Interviewer: The target is an HTH gntR-type domain-containing protein: MKIIINTSLMVPIYEQIVDQIKMLIRNGELKENDNLPSVRALAKELKISALTVKKAYDNLESEGFTVTVHGKGTYVAATNTELLLEEQKKELEADLEQAIQKGRRCGICDEDIKSLFELILEG

The starting antibody Fv, with its heavy chain (HC) and light chain (LC) each numbered sequentially, is: VH: QVQLVQSGAEVKKPGASVKVSCKASGYQLINHVMHWVRQAPGQGLEWMGWILALRDITNYAQKVQGRVTMTADTSTSTAYMDLRSLRSDDTAVYYCARSTSRVGLDVWGQGTTVTVSS VL: DIVMTQTPLSLSVTPGQPASISCKSSQSLVDSDGFTLLYWYLQKPGQPPQLLIYEVSNRASGVPDRFSGSGSGTDFTLKISRVEAEDVGIYYCMQTSGEPYTFGQGTKVEIK

This is the structural model for those sequences.
Amino acid sequence: MKIIINTSLMVPIYEQIVDQIKMLIRNGELKENDNLPSVRALAKELKISALTVKKAYDNLESEGFTVTVHGKGTYVAATNTELLLEEQKKELEADLEQAIQKGRRCGICDEDIKSLFELILEG
Amino acid sequence: QVQLVQSGAEVKKPGASVKVSCKASGYQLINHVMHWVRQAPGQGLEWMGWILALRDITNYAQKVQGRVTMTADTSTSTAYMDLRSLRSDDTAVYYCARSTSRVGLDVWGQGTTVTVSS
Amino acid sequence: DIVMTQTPLSLSVTPGQPASISCKSSQSLVDSDGFTLLYWYLQKPGQPPQLLIYEVSNRASGVPDRFSGSGSGTDFTLKISRVEAEDVGIYYCMQTSGEPYTFGQGTKVEIK
Repeated sequence: MKIIINTSLMVPIYEQIVDQIKMLIRNGELKENDNLPSVRALAKELKISALTVKKAYDNLESEGFTVTVHGKGTYVAATNTELLLEEQKKELEADLEQAIQKGRRCGICDEDIKSLFELILEG
Repeated sequence: QVQLVQSGAEVKKPGASVKVSCKASGYQLINHVMHWVRQAPGQGLEWMGWILALRDITNYAQKVQGRVTMTADTSTSTAYMDLRSLRSDDTAVYYCARSTSRVGLDVWGQGTTVTVSS
Repeated sequence: DIVMTQTPLSLSVTPGQPASISCKSSQSLVDSDGFTLLYWYLQKPGQPPQLLIYEVSNRASGVPDRFSGSGSGTDFTLKISRVEAEDVGIYYCMQTSGEPYTFGQGTKVEIK
């Protein structure tokens, strides 16, 4: 498992870990029942605090992506592929809404927003 | 919402077996550890063991080792606890409880009273 | 087995007054990652137990802020800043640091 931390980003380190592990699960590099590194081992590898890794793992588990068995480890949960895709679509919808509202605040009419969107899709 | 609904009360004779069911709703049973905890009349809580269907593993308290089998049917979202060779001191309320790892036992079933008497 | 010892075993409290429950473990509850696996549950009359506090001091969802947990190593405390009628029941501490997982004997809290 390869996680890359970028301290220049405005994204908290634990969120970077969460997002990258979710990506590895979504793309099949981490499969159901795969064992993640221990909190201590990953913290050592990334040279960050164990509390930061714990926060990431707690978030993953609370969202249903992993399960931790005390004394055994943390494992990738059995996740419905349709659920993962639906989560990605919801994120896309939120991003599109934000972009549309930004355009409206700048005085761009809805027709020009549509034209811009179609141009981007073709690129 | 997350719920655990257990099977009804049972009266058994010494030497018999009991199988208590625990139906989970609002989450995927395979992805959480399910614990069984019992409480004798007027007594405290006693952990009996857990099962994780994802890895097909169980862990039992030594006091009940050899007499208990915990199983899970993920297709019906139902966990089971089978306790054999019953004794009068097995009379208790039996609870299933889900854990979220470091959060502990966050959701409990309503309990199943098992009475063992001659 | 890790023995969990609660004191007192019974409390009678005037409504609105504080309550304090001690839980001592026979060994450290700190796991290999440095986290302390100590939990508090409330069992109201006729109900299953419900989670109050996880990892020493974190309130579970929906638990009022009048409940607080503290402690380290082997000595832990649950405090209720102002006891209300709905707080009546039996309080249990629990450890998951070592198997078998074990509970304290329970502390019965009643209203005077």

Designer: Every structure and outcome here is a computed prediction, with nothing measured in a lab.

Interviewer: What happens in the first step, HC L52F with LC S97H?

Designer: Predicted binding is weaker, so the starting design remains the reference, the best so far. HC L52 rests against target V69, while LC S97 has no lasting contact. The variant cannot be placed reliably on the target. Either larger ring might crowd the interface, but their effects cannot be separated.

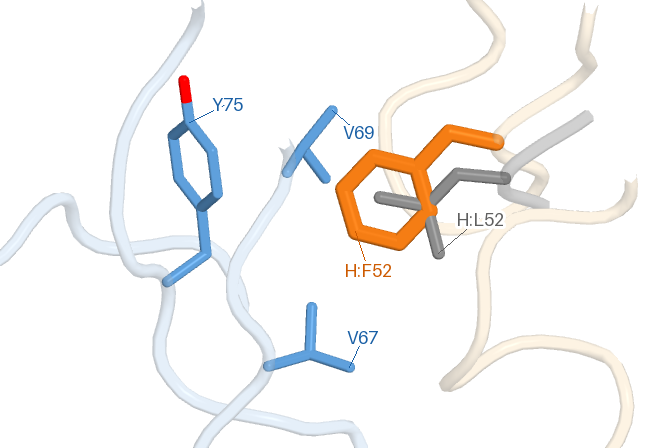
HC L52F, with the old side chain in gray, the new one in orange, and target V67, V69 and Y75 in blue. Here and below, any dashes link polar atoms that lie close in one sampled model; the text follows the consensus of the predictions, so the two can differ.

Interviewer: How about HC T100K with LC T96Y?

Designer: Predicted binding is essentially unchanged, and neither mutation is kept. HC residue 100 only grazes target E61, even as a lysine that could pair with the acid. At LC 96, a marginal contact with target H70 becomes packing and a hydrogen bond from the binder's backbone, yet the pair brings no net benefit.

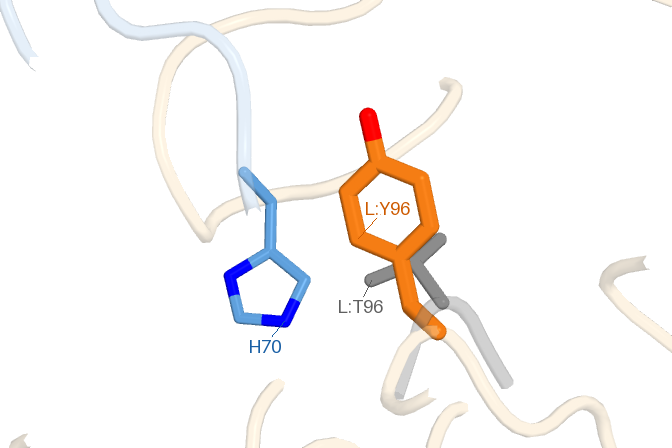
LC T96Y beside target H70.

Interviewer: And HC T100I with LC Y101M?

Designer: This variant is predicted to bind more weakly, so the reference stands. HC T100 only brushes target E61, as LC Y101 does target H70. Such faint contacts do not explain the loss, and the variant yields no trustworthy complex to inspect.

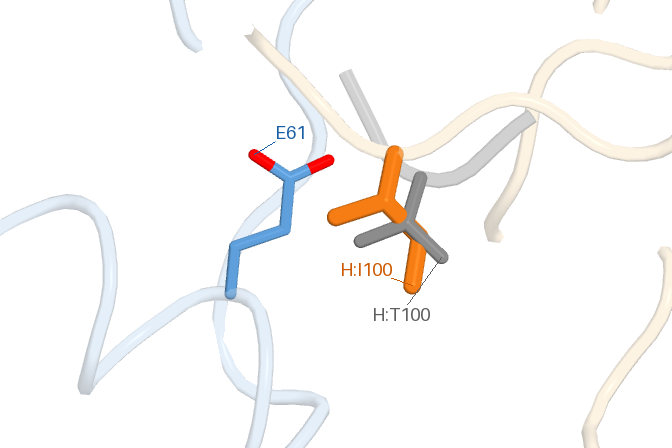
HC T100I near target E61.

Interviewer: What does HC I57D/R102K do?

Designer: Predicted binding is stronger, and this becomes the reference. In CDR-H3, HC R102 skims target V39, K54 and D58, whereas the lysine settles against D58. Its slimmer tip may fit better beside that acid while preserving the positive charge. HC residue 57 has no persistent contact before or after this step, but either mutation could contribute.

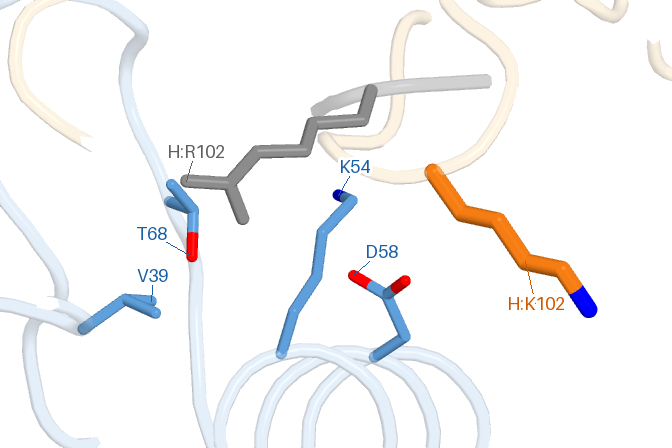
HC R102K with target V39, K54, D58 and T68.

Interviewer: On that background, what comes of HC L52Q/S101F?

Designer: It is predicted to bind far more weakly and is dropped. In the reference, HC L52 now lies against target V67. HC S101 hydrogen-bonds to target D58 and E61 through its side chain, bonds to E61 and H70 through its backbone, and touches T68. Phenylalanine puts a bulky ring with no hydroxyl into that polar site, while glutamine makes a hydrophobic contact polar. Either could explain why no dependable bound arrangement emerges.

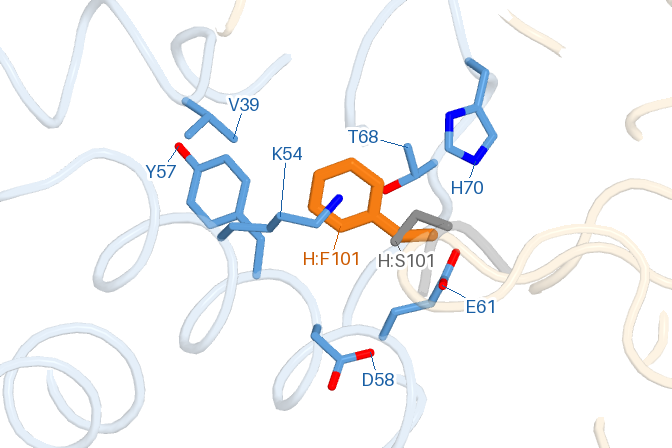
HC S101F among target residues including D58, E61, T68 and H70.

Interviewer: Where does HC T100N with LC E55Y land?

Designer: Predicted binding is weaker, and the reference holds. HC residue 100 still only grazes target E61. LC E55 forms a salt bridge with target K54; tyrosine lies against that lysine and hydrogen-bonds to it, but cannot match its charge. That may be the cost, though hydrogen bonds from the HC S101 backbone and LC T96 to target H70 also disappear, as does the contact between LC F35 and target A50.

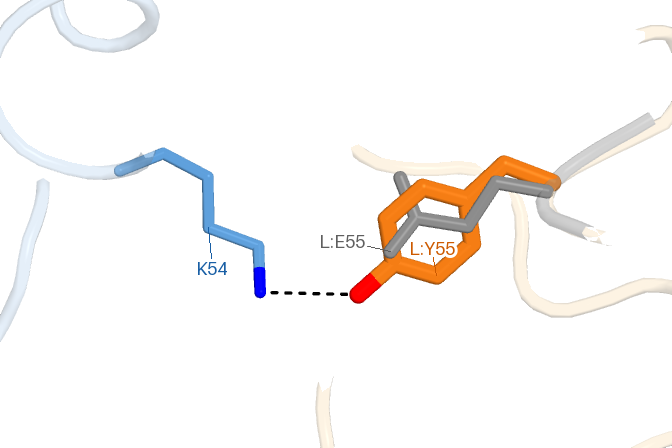
LC E55Y beside target K54.

Interviewer: What about HC L54V/R55V?

Designer: The pair makes predicted binding much weaker and is not kept. In CDR-H2, HC L54 nestles against target E32, A77 and A78, while HC R55 hydrogen-bonds to target N33 and lies along N33 and Y75. Valines are probably too short to maintain these contacts, although the variant's placement is too uncertain to show it.

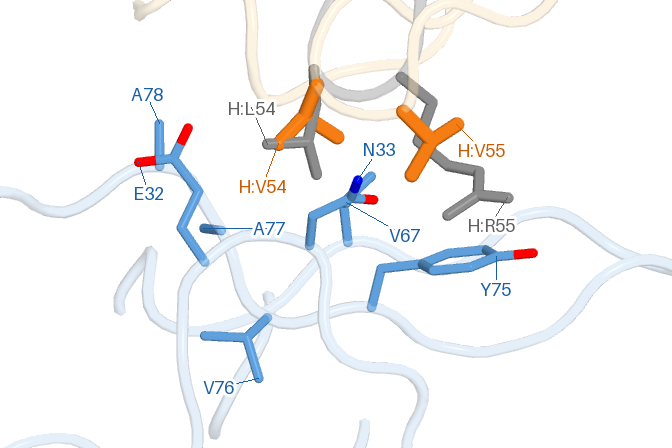
HC L54V/R55V with target residues including E32, N33, Y75, A77 and A78.

Interviewer: How does LC P100H fare?

Designer: It is predicted to bind more tightly and joins the reference. Neither proline nor histidine at this CDR-L3 position holds a contact with the target. Elsewhere, HC S101 gains packing against target H70 and gives up its hydrogen bond to target D58. Removing proline's backbone constraint might let the loops settle differently, but the contacts offer no direct explanation.

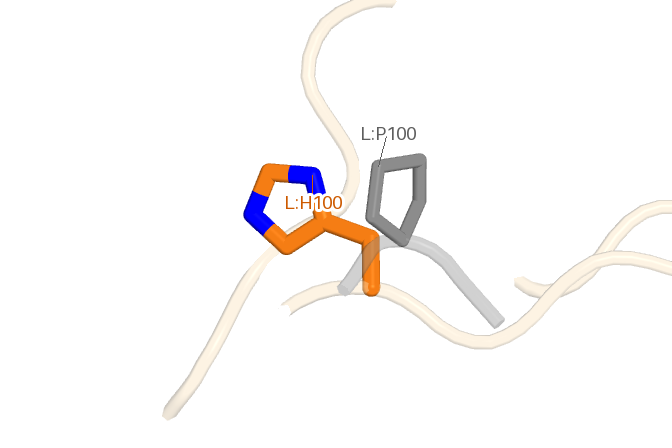
LC P100H, with no target residue close enough to be drawn.

Interviewer: What follows from HC R55M with LC E55W?

Designer: Predicted binding is far weaker, so both are discarded. The methionine touches target K72 and Y75 but lacks the arginine's hydrogen bond to target N33. The tryptophan leans on target K54 without the salt bridge. HC S101 gains a hydrogen bond to that lysine, and LC F35 leaves target A50. Packing seems a poor substitute for the lost polar pairings, though each mutation's share is unknown.

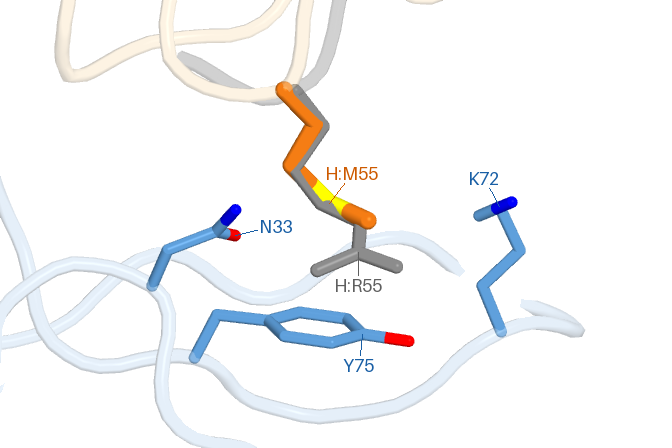
HC R55M with target N33, K72 and Y75.

Interviewer: And the step combining HC V103Y with LC S97A?

Designer: Predicted binding is stronger, and the reference takes both. Neither position engages the target steadily, before or after. The HC S101 side chain, however, switches its hydrogen bond from target E61 to H70, while losing its packing against H70. An indirect adjustment of CDR-H3 is plausible, but neither mutation can be credited alone.

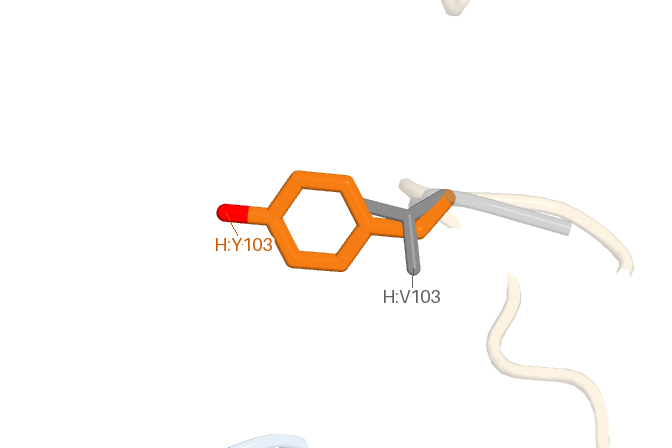
HC V103Y, with no target residue near enough to appear.

Interviewer: What is the result of HC N31V with LC F35W?

Designer: That variant is predicted to bind much more weakly and is set aside. HC N31 sits against target A77 and A78 and hydrogen-bonds to the A78 backbone; valine retains only the A77 contact. LC F35 covers target V39, A50, L51 and K54, and tryptophan, despite its size, loses V39. LC T96 also lets go of target H70, and the HC S101 side-chain bond returns to target E61. The missing amide and the altered ring shape may both matter.

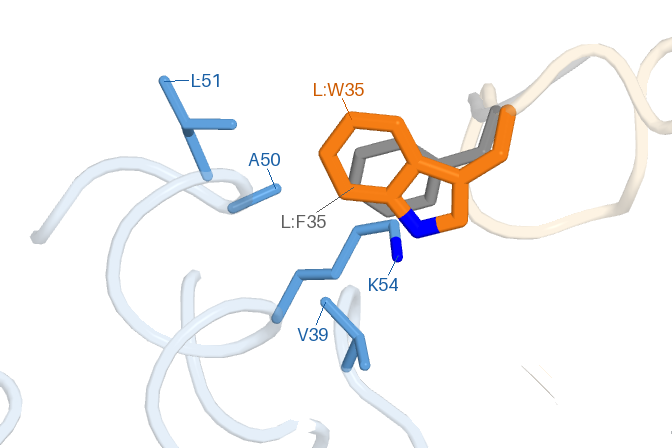
LC F35W with target V39, A50, L51 and K54.

Interviewer: How about HC N31F with LC E55D?

Designer: Predicted binding is far weaker, leaving the reference as it is. Phenylalanine still touches target A77 and A78 but cannot make the hydrogen bond. Nearby, HC I30 loses target A78 and HC L54 loses both alanines, suggesting the ring pushes this patch away. LC D55 keeps the negative charge yet hardly reaches target K54, so the salt bridge appears to need glutamate's length.

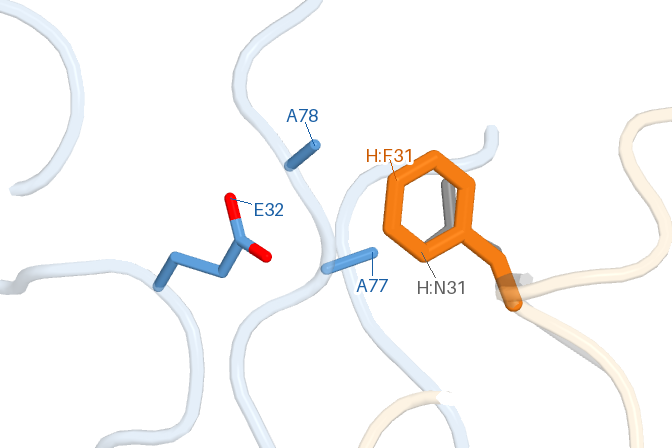
HC N31F near target E32, A77 and A78.

Interviewer: What does HC L54N do?

Designer: It is predicted to bind far more weakly, so leucine stays. Asparagine trades the packing against target E32, A77 and A78 for a hydrogen bond to target N33. HC R55, in turn, stops packing against N33 and moves its bond from that residue's side chain to its backbone. As this mutation stands alone and changes size only modestly, it suggests that the nonpolar surface at HC 54 is worth more than a new polar contact.

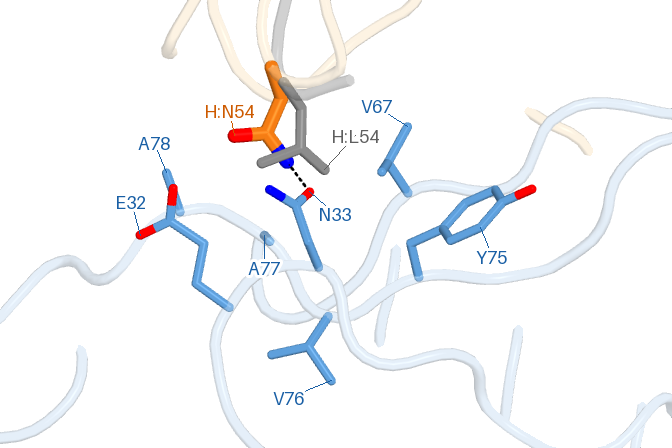
HC L54N among target residues including E32, N33, A77 and A78.

Interviewer: And HC Q28A with LC F35L?

Designer: Predicted binding is weaker, and neither is carried forward. HC Q28A removes only a glancing contact with target N80. Leucine at LC 35 keeps target K54 but loses V39, A50 and L51, so the missing aromatic face is the likelier cause, though it is not isolated. Again LC T96 releases target H70, and the HC S101 side chain turns to target E61.

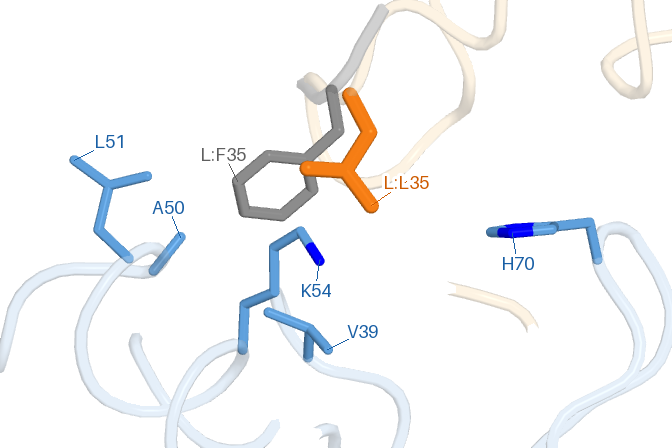
LC F35L with target V39, A50, L51, K54 and H70.

Interviewer: What happens with LC D33W?

Designer: Predicted binding is much weaker, and the mutation is rejected. In CDR-L1, LC D33 touches target V39 and hydrogen-bonds to the backbone of target R40. Tryptophan preserves only the V39 contact, which LC F35 now loses. The HC S101 side chain and LC T96 also lose hydrogen bonds to target H70, although S101 gains packing there and a bond to target E61. A small acceptor probably suits this spot because it can meet a backbone NH without crowding its neighbors.

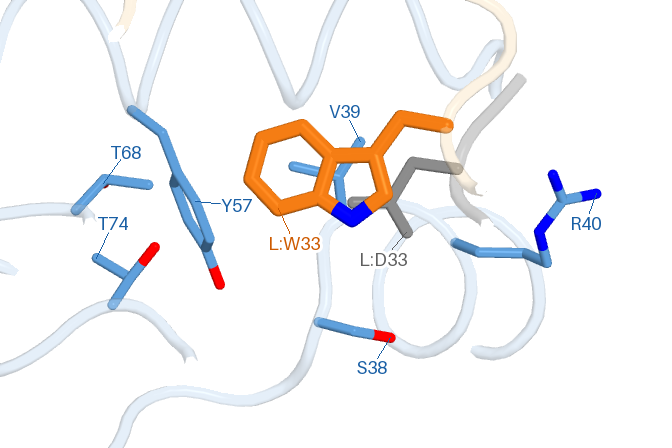
LC D33W with target residues including S38, V39 and R40.

Interviewer: Which design comes out best overall?

Designer: The one carrying HC I57D/R102K/V103Y and LC S97A/P100H, which is predicted to bind far more tightly than the start: VH: QVQLVQSGAEVKKPGASVKVSCKASGYQLINHVMHWVRQAPGQGLEWMGWILALRDDTNYAQKVQGRVTMTADTSTSTAYMDLRSLRSDDTAVYYCARSTSKYGLDVWGQGTTVTVSS VL: DIVMTQTPLSLSVTPGQPASISCKSSQSLVDSDGFTLLYWYLQKPGQPPQLLIYEVSNRASGVPDRFSGSGSGTDFTLKISRVEAEDVGIYYCMQTAGEHYTFGQGTKVEIK

Its interface is modelled with confidence. It includes a salt bridge between HC D57 and target K72 that is not evident when that mutation first enters.

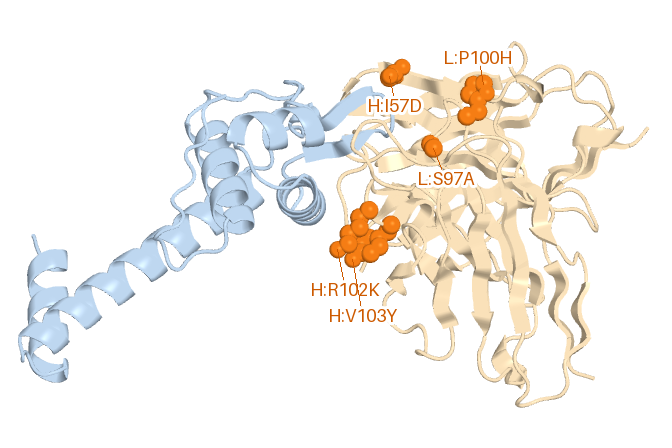
The whole final complex, with the target in pale blue, the binder in pale orange, and side chains that differ from the start as orange spheres.

Interviewer: So what does this target want from a binder?

Designer: The clearest lessons come from single mutations. The predictions favor a nonpolar leucine at HC 54 against target E32, A77 and A78, a compact aspartate at LC 33 for the target R40 backbone, and histidine over proline at LC 100, outside the direct contacts.

Paired mutations give less certain guidance. On the target's helices, they favor phenylalanine at LC 35 for the patch around V39 and L51, and glutamate at LC 55 to reach K54. Elsewhere they point to asparagine at HC 31 for the target A78 backbone, leucine at HC 52 for target V67, and arginine at HC 55 for target N33 and Y75. A small, polar HC S101 fits between target E61 and H70, with LC T96 also holding H70. HC D57 and K102 offer opposite charges to target K72 and D58, while HC Y103 and LC A97 are favored together without steady contacts of their own.

The predictions argue against putting bulky rings in place of these compact polar contacts at HC 31, HC 101 and LC 33, shortening side chains that need their reach, or exchanging a salt bridge for packing alone.